The target was the HicB-like antitoxin of toxin-antitoxin system domain-containing protein from Pseudomonadota, possibly a single domain of it.

Target sequence: MRYAIVIERAGNNFSGYVPDLPGCVATGATVEETETELLSAIQFHLEGLREDGVAAPAAESIVEYVFVPAQPCAPGDAPQAARP

Starting nanobody, numbered sequentially: DVQLVESGGGLVNPGGSLRLSCAASGRTFSELRFGWFRQAPGKEREFVVAILRSGLTNDAVSLEGRFTISRDNAKNTVYLQINSLRPEDTAVYYCASRIYASDGSFQQEGGFDYWGQGTLVTVSS

In silico complex, binder last:
Amino acid sequence: MRYAIVIERAGNNFSGYVPDLPGCVATGATVEETETELLSAIQFHLEGLREDGVAAPAAESIVEYVFVPAQPCAPGDAPQAARP
Amino acid sequence: DVQLVESGGGLVNPGGSLRLSCAASGRTFSELRFGWFRQAPGKEREFVVAILRSGLTNDAVSLEGRFTISRDNAKNTVYLQINSLRPEDTAVYYCASRIYASDGSFQQEGGFDYWGQGTLVTVSS
Repeated sequence: MRYAIVIERAGNNFSGYVPDLPGCVATGATVEETETELLSAIQFHLEGLREDGVAAPAAESIVEYVFVPAQPCAPGDAPQAARP
Repeated sequence: DVQLVESGGGLVNPGGSLRLSCAASGRTFSELRFGWFRQAPGKEREFVVAILRSGLTNDAVSLEGRFTISRDNAKNTVYLQINSLRPEDTAVYYCASRIYASDGSFQQEGGFDYWGQGTLVTVSS
């Protein structure tokens, strides 16, 4: 089973969360470390749910990047045609 | 409700080891999950390690496996074994507890409902 993860900059480090597992978070000094921490946190969270007799939430979230067109810079009005 | 009392803190030399204890009362011990957090002077409280009812553990990768949590259901006690102590491990160590797995992050203080008063560990520099 695959869960989507989201990693964000958090000042001097990184923070990650799992959209389909509320409360499953981790931090790390790098993106790679945060991914490792988050994998461990997911496994731990899921085992905790199993101990409680709670079904693991379905991995339903889809994370996408969309292109947002560059905003045109405010036109720098060229000076009116040169005055001598 | 749940009462937690830490013990075992003290002054240790770098490279040494120390075992902290956390006595729990007020609720059936086997229902509880536990964590250890620490707070160095001037810093926020940070996650060290947590343990589930089954004994499965989750520790902070940055601590390089030097911190091991265990539980003894017969003695209603949770332990933190700290090895290869470094001056930066100087902090107040807190035992924390919670009942449910779904009540929030095990890596954040807000995910735990019950807290001890802490025990000070000082590693000489």

All structures and outcomes here came from computation, not from measurement.

## Variant 1: positions 58 and 107

The binder was changed by mutating asparagine 58 to arginine and glutamine 107 to isoleucine, and predicted binding improved. In CDR2, Asn58 had touched only the target's Phe44; the longer arginine also reached Ala41 and hydrogen-bonded to the Val25 backbone. In CDR3, Ile107 added the target's Val25 to an existing Ala26 contact, plausibly suiting that nonpolar strand. This variant became the reference.

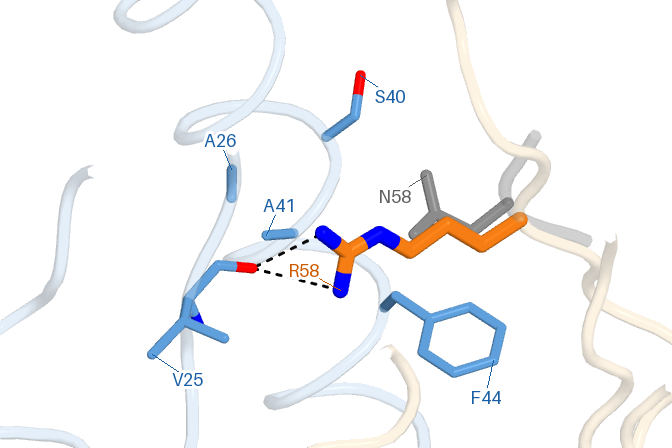
Asparagine 58 to arginine near target Val25, Ala41 and Phe44, with the old side chain gray, the new one orange and target residues blue. Dashes in these pictures mark polar contacts in a single prediction; some don't hold up in repeat predictions, and the text doesn't count them.

## Variant 2: positions 50 and 105

With alanine 50 to glutamate and serine 105 to tyrosine, the binder likely ranked far below the reference. Glu50 pressed a charge against the target's hydrophobic Phe44, while Tyr105 kept little of serine's contact with the target's Gly23. Either larger side chain may have fitted poorly.

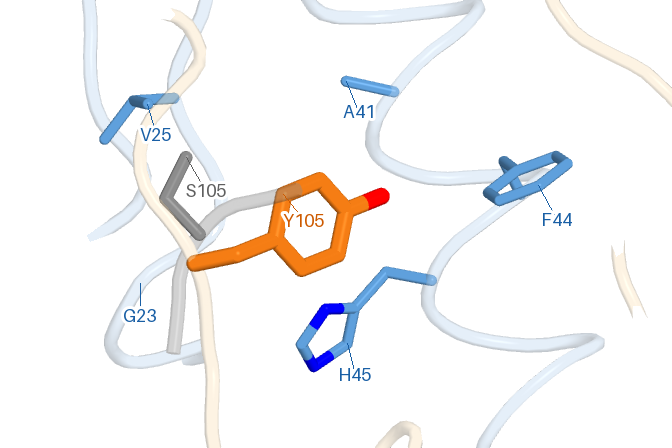
Serine 105 to tyrosine near target Gly23 and Val25.

## Variant 3: positions 51 and 107

What isoleucine 51 to asparagine and isoleucine 107 to proline did was sharply reduce predicted binding. No reliable pose emerged. The binder's Ile51 had only grazed the target's Phe44 and may have mattered for folding, while proline could have distorted the loop lying against target Val25 and Ala26.

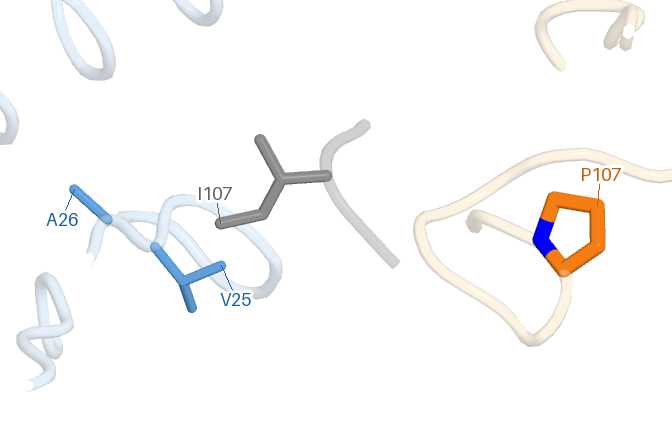
Isoleucine 107 to proline, overlaid on the earlier pose beside target Val25 and Ala26.

## Variant 4: positions 58 and 101

Mutating arginine 58 to leucine and alanine 101 to valine had no net effect on predicted binding. Leu58 stayed against the target's Phe44 but could not hydrogen-bond to Val25. Val101 spread from the target's Gly48 to His45 and Leu49, though it lost a backbone bond to Asp52. Gains and losses may have cancelled, and the reference stayed.

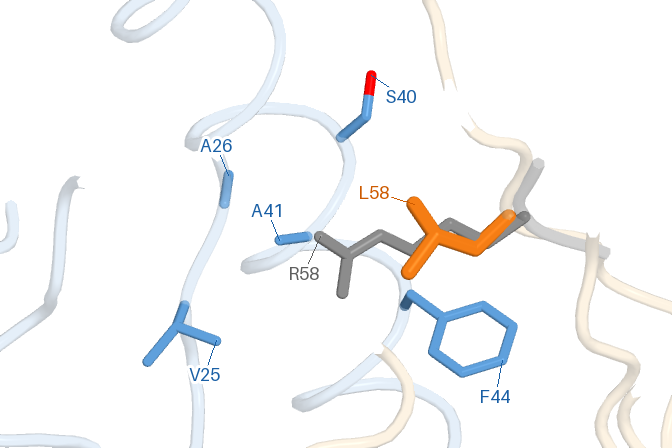
Arginine 58 to leucine near target Val25, Ser40 and Phe44.

## Variant 5: positions 53 and 104

With arginine 53 to glycine and glycine 104 to asparagine, the binder was predicted to fall well behind the reference. Gly53 kept its backbone bond to the target's Glu51 but lost arginine's side-chain contacts there, and neighbouring binder residues loosened too. Asn104 reached the target's Leu49, apparently without compensating.

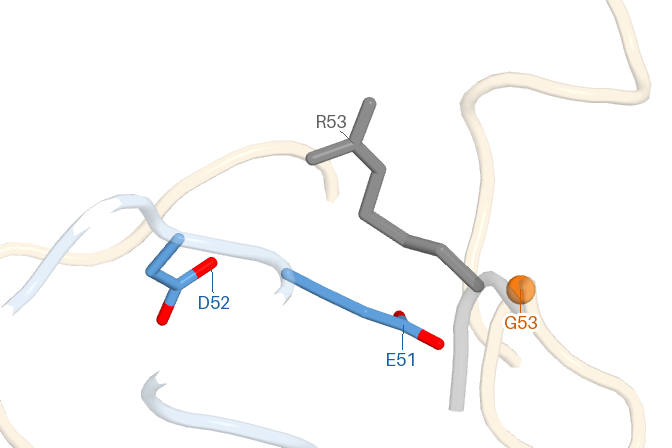
Arginine 53 to glycine near target Glu51 and Asp52.

## Variant 6: positions 54 and 102

Serine 54 to lysine and serine 102 to glycine greatly weakened modelled binding. Lysine lost serine's side-chain hydrogen bonds to the target's Glu47 and Glu51 and formed no salt bridge in their place. Position 102 remained at the fringe, although glycine may have made CDR3 floppier.

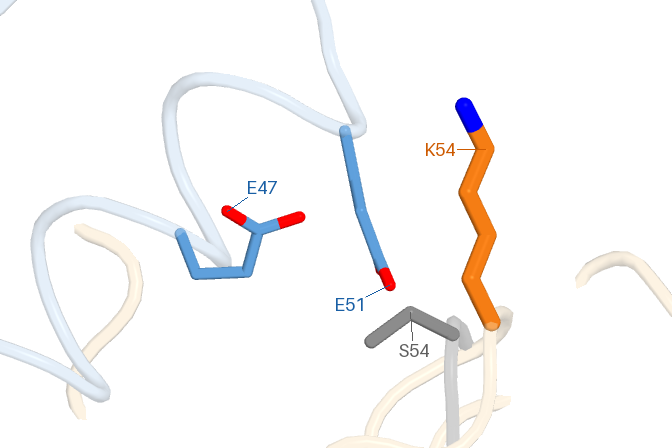
Serine 54 to lysine near target Glu47 and Glu51.

## Variant 7: positions 101 and 112

The binder was changed by alanine 101 to valine and phenylalanine 112 to tyrosine, and predicted binding was enhanced. Val101 again covered the target's His45, Gly48 and Leu49, this time with the binder's Arg58 intact. Neither residue at 112 made lasting target contact, so valine was the likelier contributor, though this was not isolated. Both mutations entered the reference.

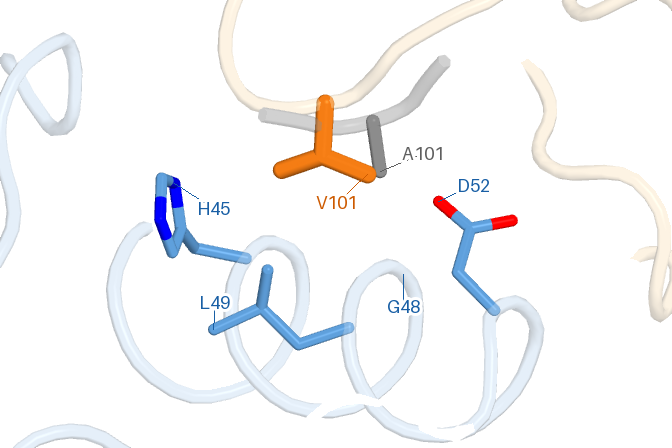
Alanine 101 to valine near target His45, Gly48 and Leu49.

## Variant 8: positions 58 and 107

With arginine 58 to asparagine and isoleucine 107 to valine, the binder likely ranked below the reference. Asn58 retained the target's Phe44 but lost Ala41 and the Val25 hydrogen bond, while Val107 no longer reached Ala26. Both positions seemed to benefit from the extra reach.

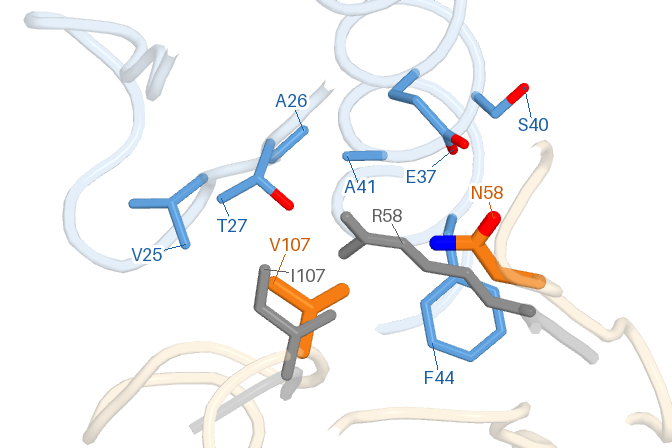
Arginine 58 to asparagine and isoleucine 107 to valine near target Val25, Ala26, Ala41 and Phe44.

## Variant 9: positions 55 and 107

What glycine 55 to tyrosine and isoleucine 107 to phenylalanine did was cut predicted binding severely. Phe107 left the target's Val25 and Ala26 for Ala41 and Phe44, and the binder's Arg58 shifted toward target Glu37 and Ser40. The ring may have been too bulky for the strand site. Tyr55 found no steady partner but could have strained CDR2.

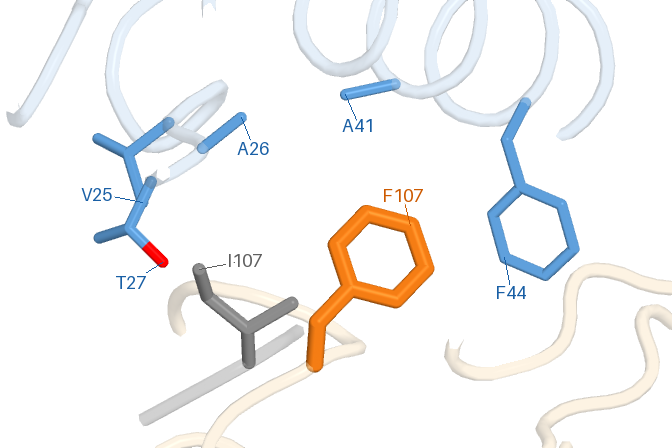
Isoleucine 107 to phenylalanine near target Val25, Ala26, Ala41 and Phe44.

## Variant 10: positions 33 and 54

Mutating arginine 33 to isoleucine and serine 54 to arginine impaired predicted binding. In CDR1, Ile33 gave up salt bridges to the target's Glu51 and Asp52 and a hydrogen bond to the Gly48 backbone. Arg54 lost serine's side-chain bonds and sat near the target's Arg50, suggesting charge repulsion, which might also have affected lysine earlier.

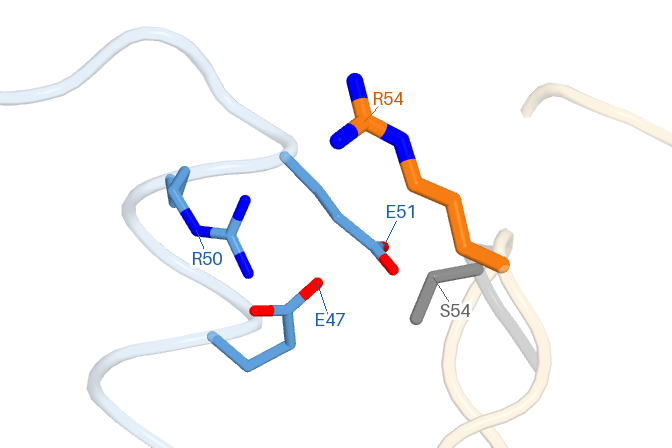
Serine 54 to arginine near target Glu47, Arg50 and Glu51.

## Variant 11: positions 50 and 107

With alanine 50 to leucine and isoleucine 107 to lysine, the binder was expected to rank far beneath the reference. The complex could not be modelled convincingly. Lysine would have brought charge to the target's nonpolar Val25 and Ala26, and leucine, like glutamate before it, may have crowded the target's Phe44.

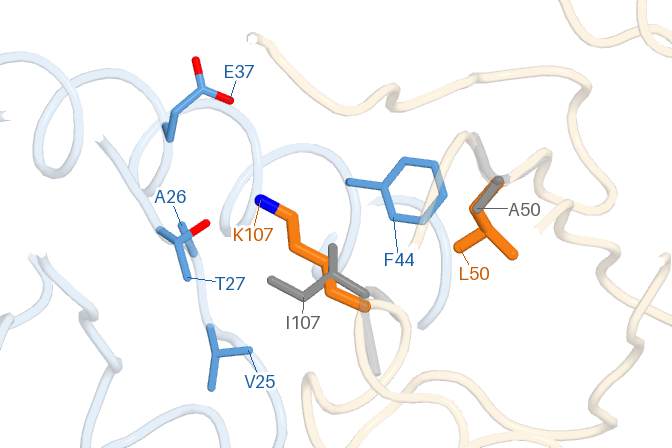
Isoleucine 107 to lysine and alanine 50 to leucine, overlaid on the earlier pose near target Val25, Ala26 and Phe44.

## Variant 12: positions 55 and 106

Glycine 55 to serine and phenylalanine 106 to asparagine reduced modelled binding. Ser55 stayed clear of the target, and Asn106 still touched the target's Phe44, so the contacts explained little. A small amide was perhaps a poorer partner for that ring than another aromatic.

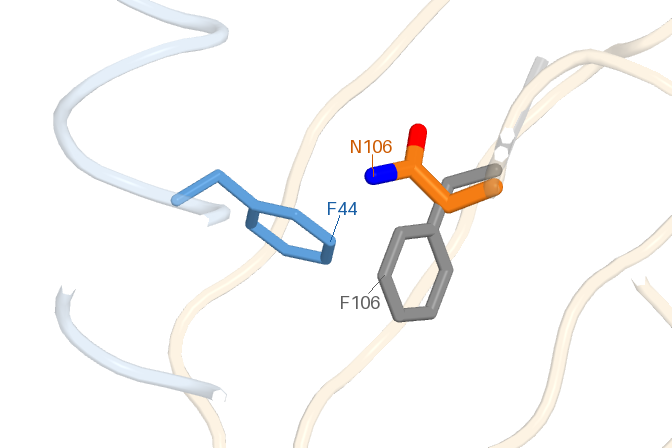
Phenylalanine 106 to asparagine beside target Phe44.

## Variant 13: positions 33 and 106

The binder was changed by arginine 33 to tyrosine and phenylalanine 106 to leucine, and a large predicted impairment followed. Tyr33 hydrogen-bonded to the target's Gly48 and Asp52 but, being neutral, made no salt bridges. Leu106 met the target's Phe44 without an aromatic ring. New CDR3 contacts with target Asp52 apparently could not offset these losses.

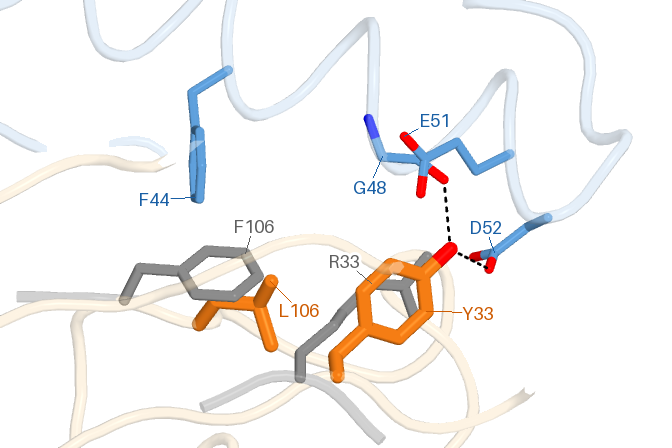
Arginine 33 to tyrosine and phenylalanine 106 to leucine near target Phe44, Gly48, Glu51 and Asp52.

## Variant 14: positions 54 and 57

With serine 54 to histidine and threonine 57 to tryptophan, the binder likely ranked alongside the reference, which was retained. His54 lost the side-chain bonds to the target's Glu47 and Glu51, and Trp57 only brushed Phe44, as threonine had. The binder's Arg58 traded target Val25 for a salt bridge with Glu37. Serine's bonds therefore seemed dispensable here, with a mostly neutral replacement.

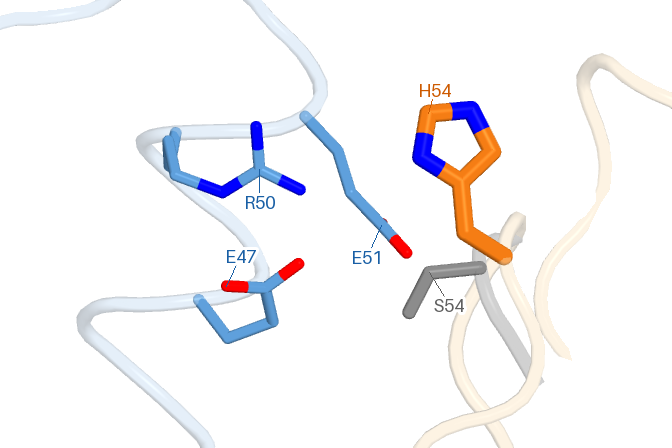
Serine 54 to histidine near target Glu47, Arg50 and Glu51.

## Variant 15: positions 100 and 104

What tyrosine 100 to tryptophan and glycine 104 to leucine did was boost predicted binding. The larger Trp100 rested against the target's Asp52, which tyrosine had not steadily reached. Leu104 only skimmed the target's Gly23, but the binder's Asp103 gained contact with target Pro22, and Val101 a backbone bond to Asp52. Together the mutations may have seated CDR3 better, and this variant became the reference.

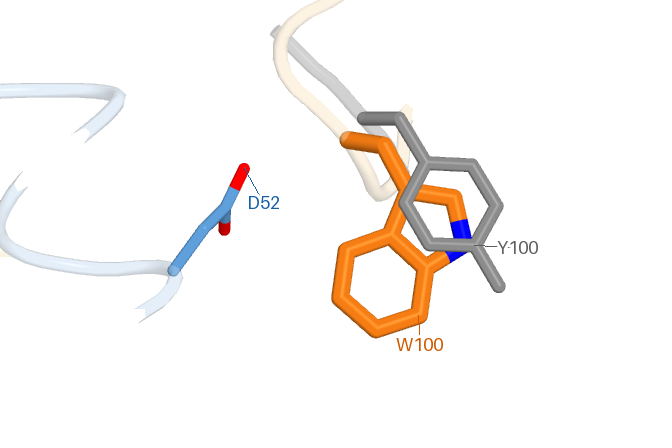
Tyrosine 100 to tryptophan beside target Asp52.

## Variant 16: positions 52 and 103

Mutating leucine 52 to tyrosine and aspartate 103 to serine badly impaired predicted binding, leaving no trustworthy pose. The binder's Leu52 had nestled among target Phe44, Glu47, Gly48 and Glu51, a space perhaps too tight for tyrosine. Changing Asp103 may also have cost its contact with the target's Pro22.

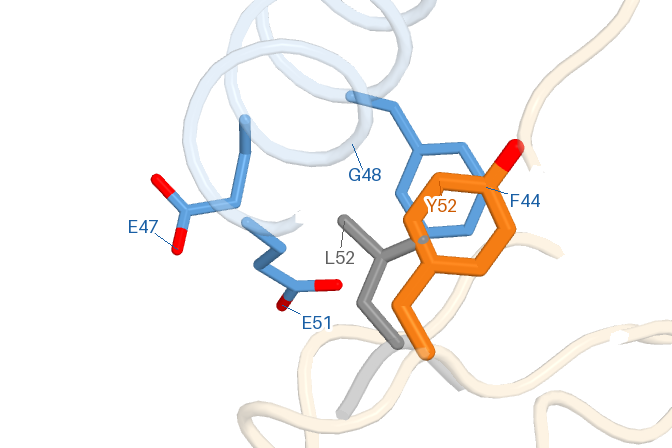
Leucine 52 to tyrosine near target Phe44, Glu47, Gly48 and Glu51.

## Variant 17: positions 54 and 58

With serine 54 to tyrosine and arginine 58 to phenylalanine, the binder likely ranked far below the reference. Its placement on the target was uncertain. Phe58 could not have made arginine's bond to target Val25, but that loss had been tolerated in variants 4 and 14, so the bulk of the new rings was a more plausible cause.

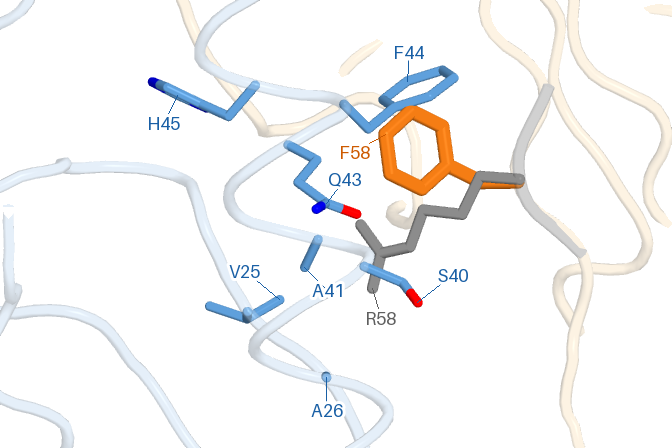
Arginine 58 to phenylalanine, overlaid on the earlier pose near target Val25, Ala41 and Phe44.

## Variant 18: positions 100 and 101

Tryptophan 100 to arginine and valine 101 to alanine lowered predicted binding. Despite its opposite charge, Arg100 did not hold on to the target's Asp52. Ala101 kept the target's Gly48 but lost His45, Leu49 and the backbone bond to Asp52, so reduced coverage of this helix probably contributed.

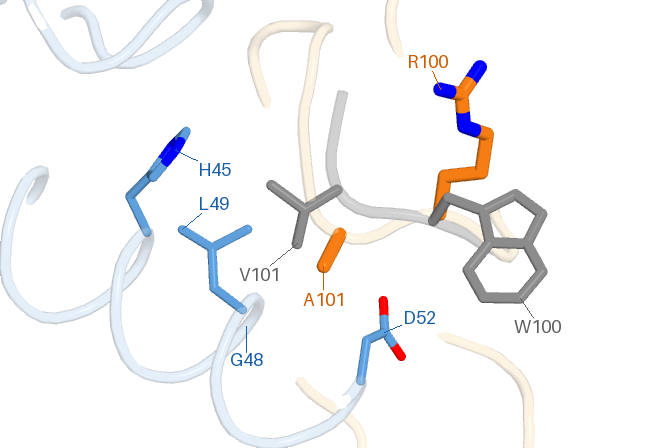
Valine 101 to alanine and tryptophan 100 to arginine near target His45, Gly48, Leu49 and Asp52.

## What the predictions favored

Variant 15 was the best overall, with a confidently modelled interface and far better predicted binding than the start. It carried Arg58, Trp100, Val101, Leu104, Ile107 and Tyr112.

Final sequence: DVQLVESGGGLVNPGGSLRLSCAASGRTFSELRFGWFRQAPGKEREFVVAILRSGLTRDAVSLEGRFTISRDNAKNTVYLQINSLRPEDTAVYYCASRIWVSDLSFIQEGGYDYWGQGTLVTVSS

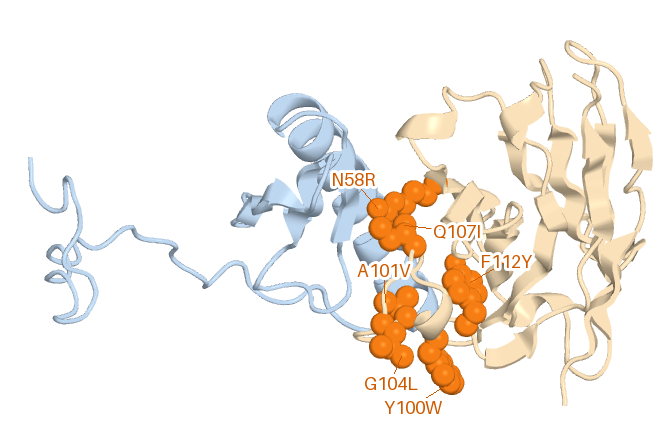
The final complex, with the target pale blue, the binder pale orange and side chains differing from the start as orange spheres.

Because mutations came in pairs, individual preferences remained inferences. The predictions favored surrounding the target's Phe44 with the binder's Leu52, Leu56 and an aromatic Phe106, and meeting target Glu51 and Asp52 with positively charged Arg33 and Arg53. Binder position 58 suited a long hydrogen-bond donor reaching the target's Val25 backbone, and 107 an isoleucine against Val25 and Ala26. Valine at 101 and tryptophan at 100 extended coverage of the target helix from His45 to Asp52, while position 54 accepted serine or histidine.

The predictions argued against enlarging the binder's Ala50 or Leu52, replacing Gly55, removing the charge at 33 or 53, placing lysine or arginine at 54, and putting proline, a charge or an aromatic ring at 107.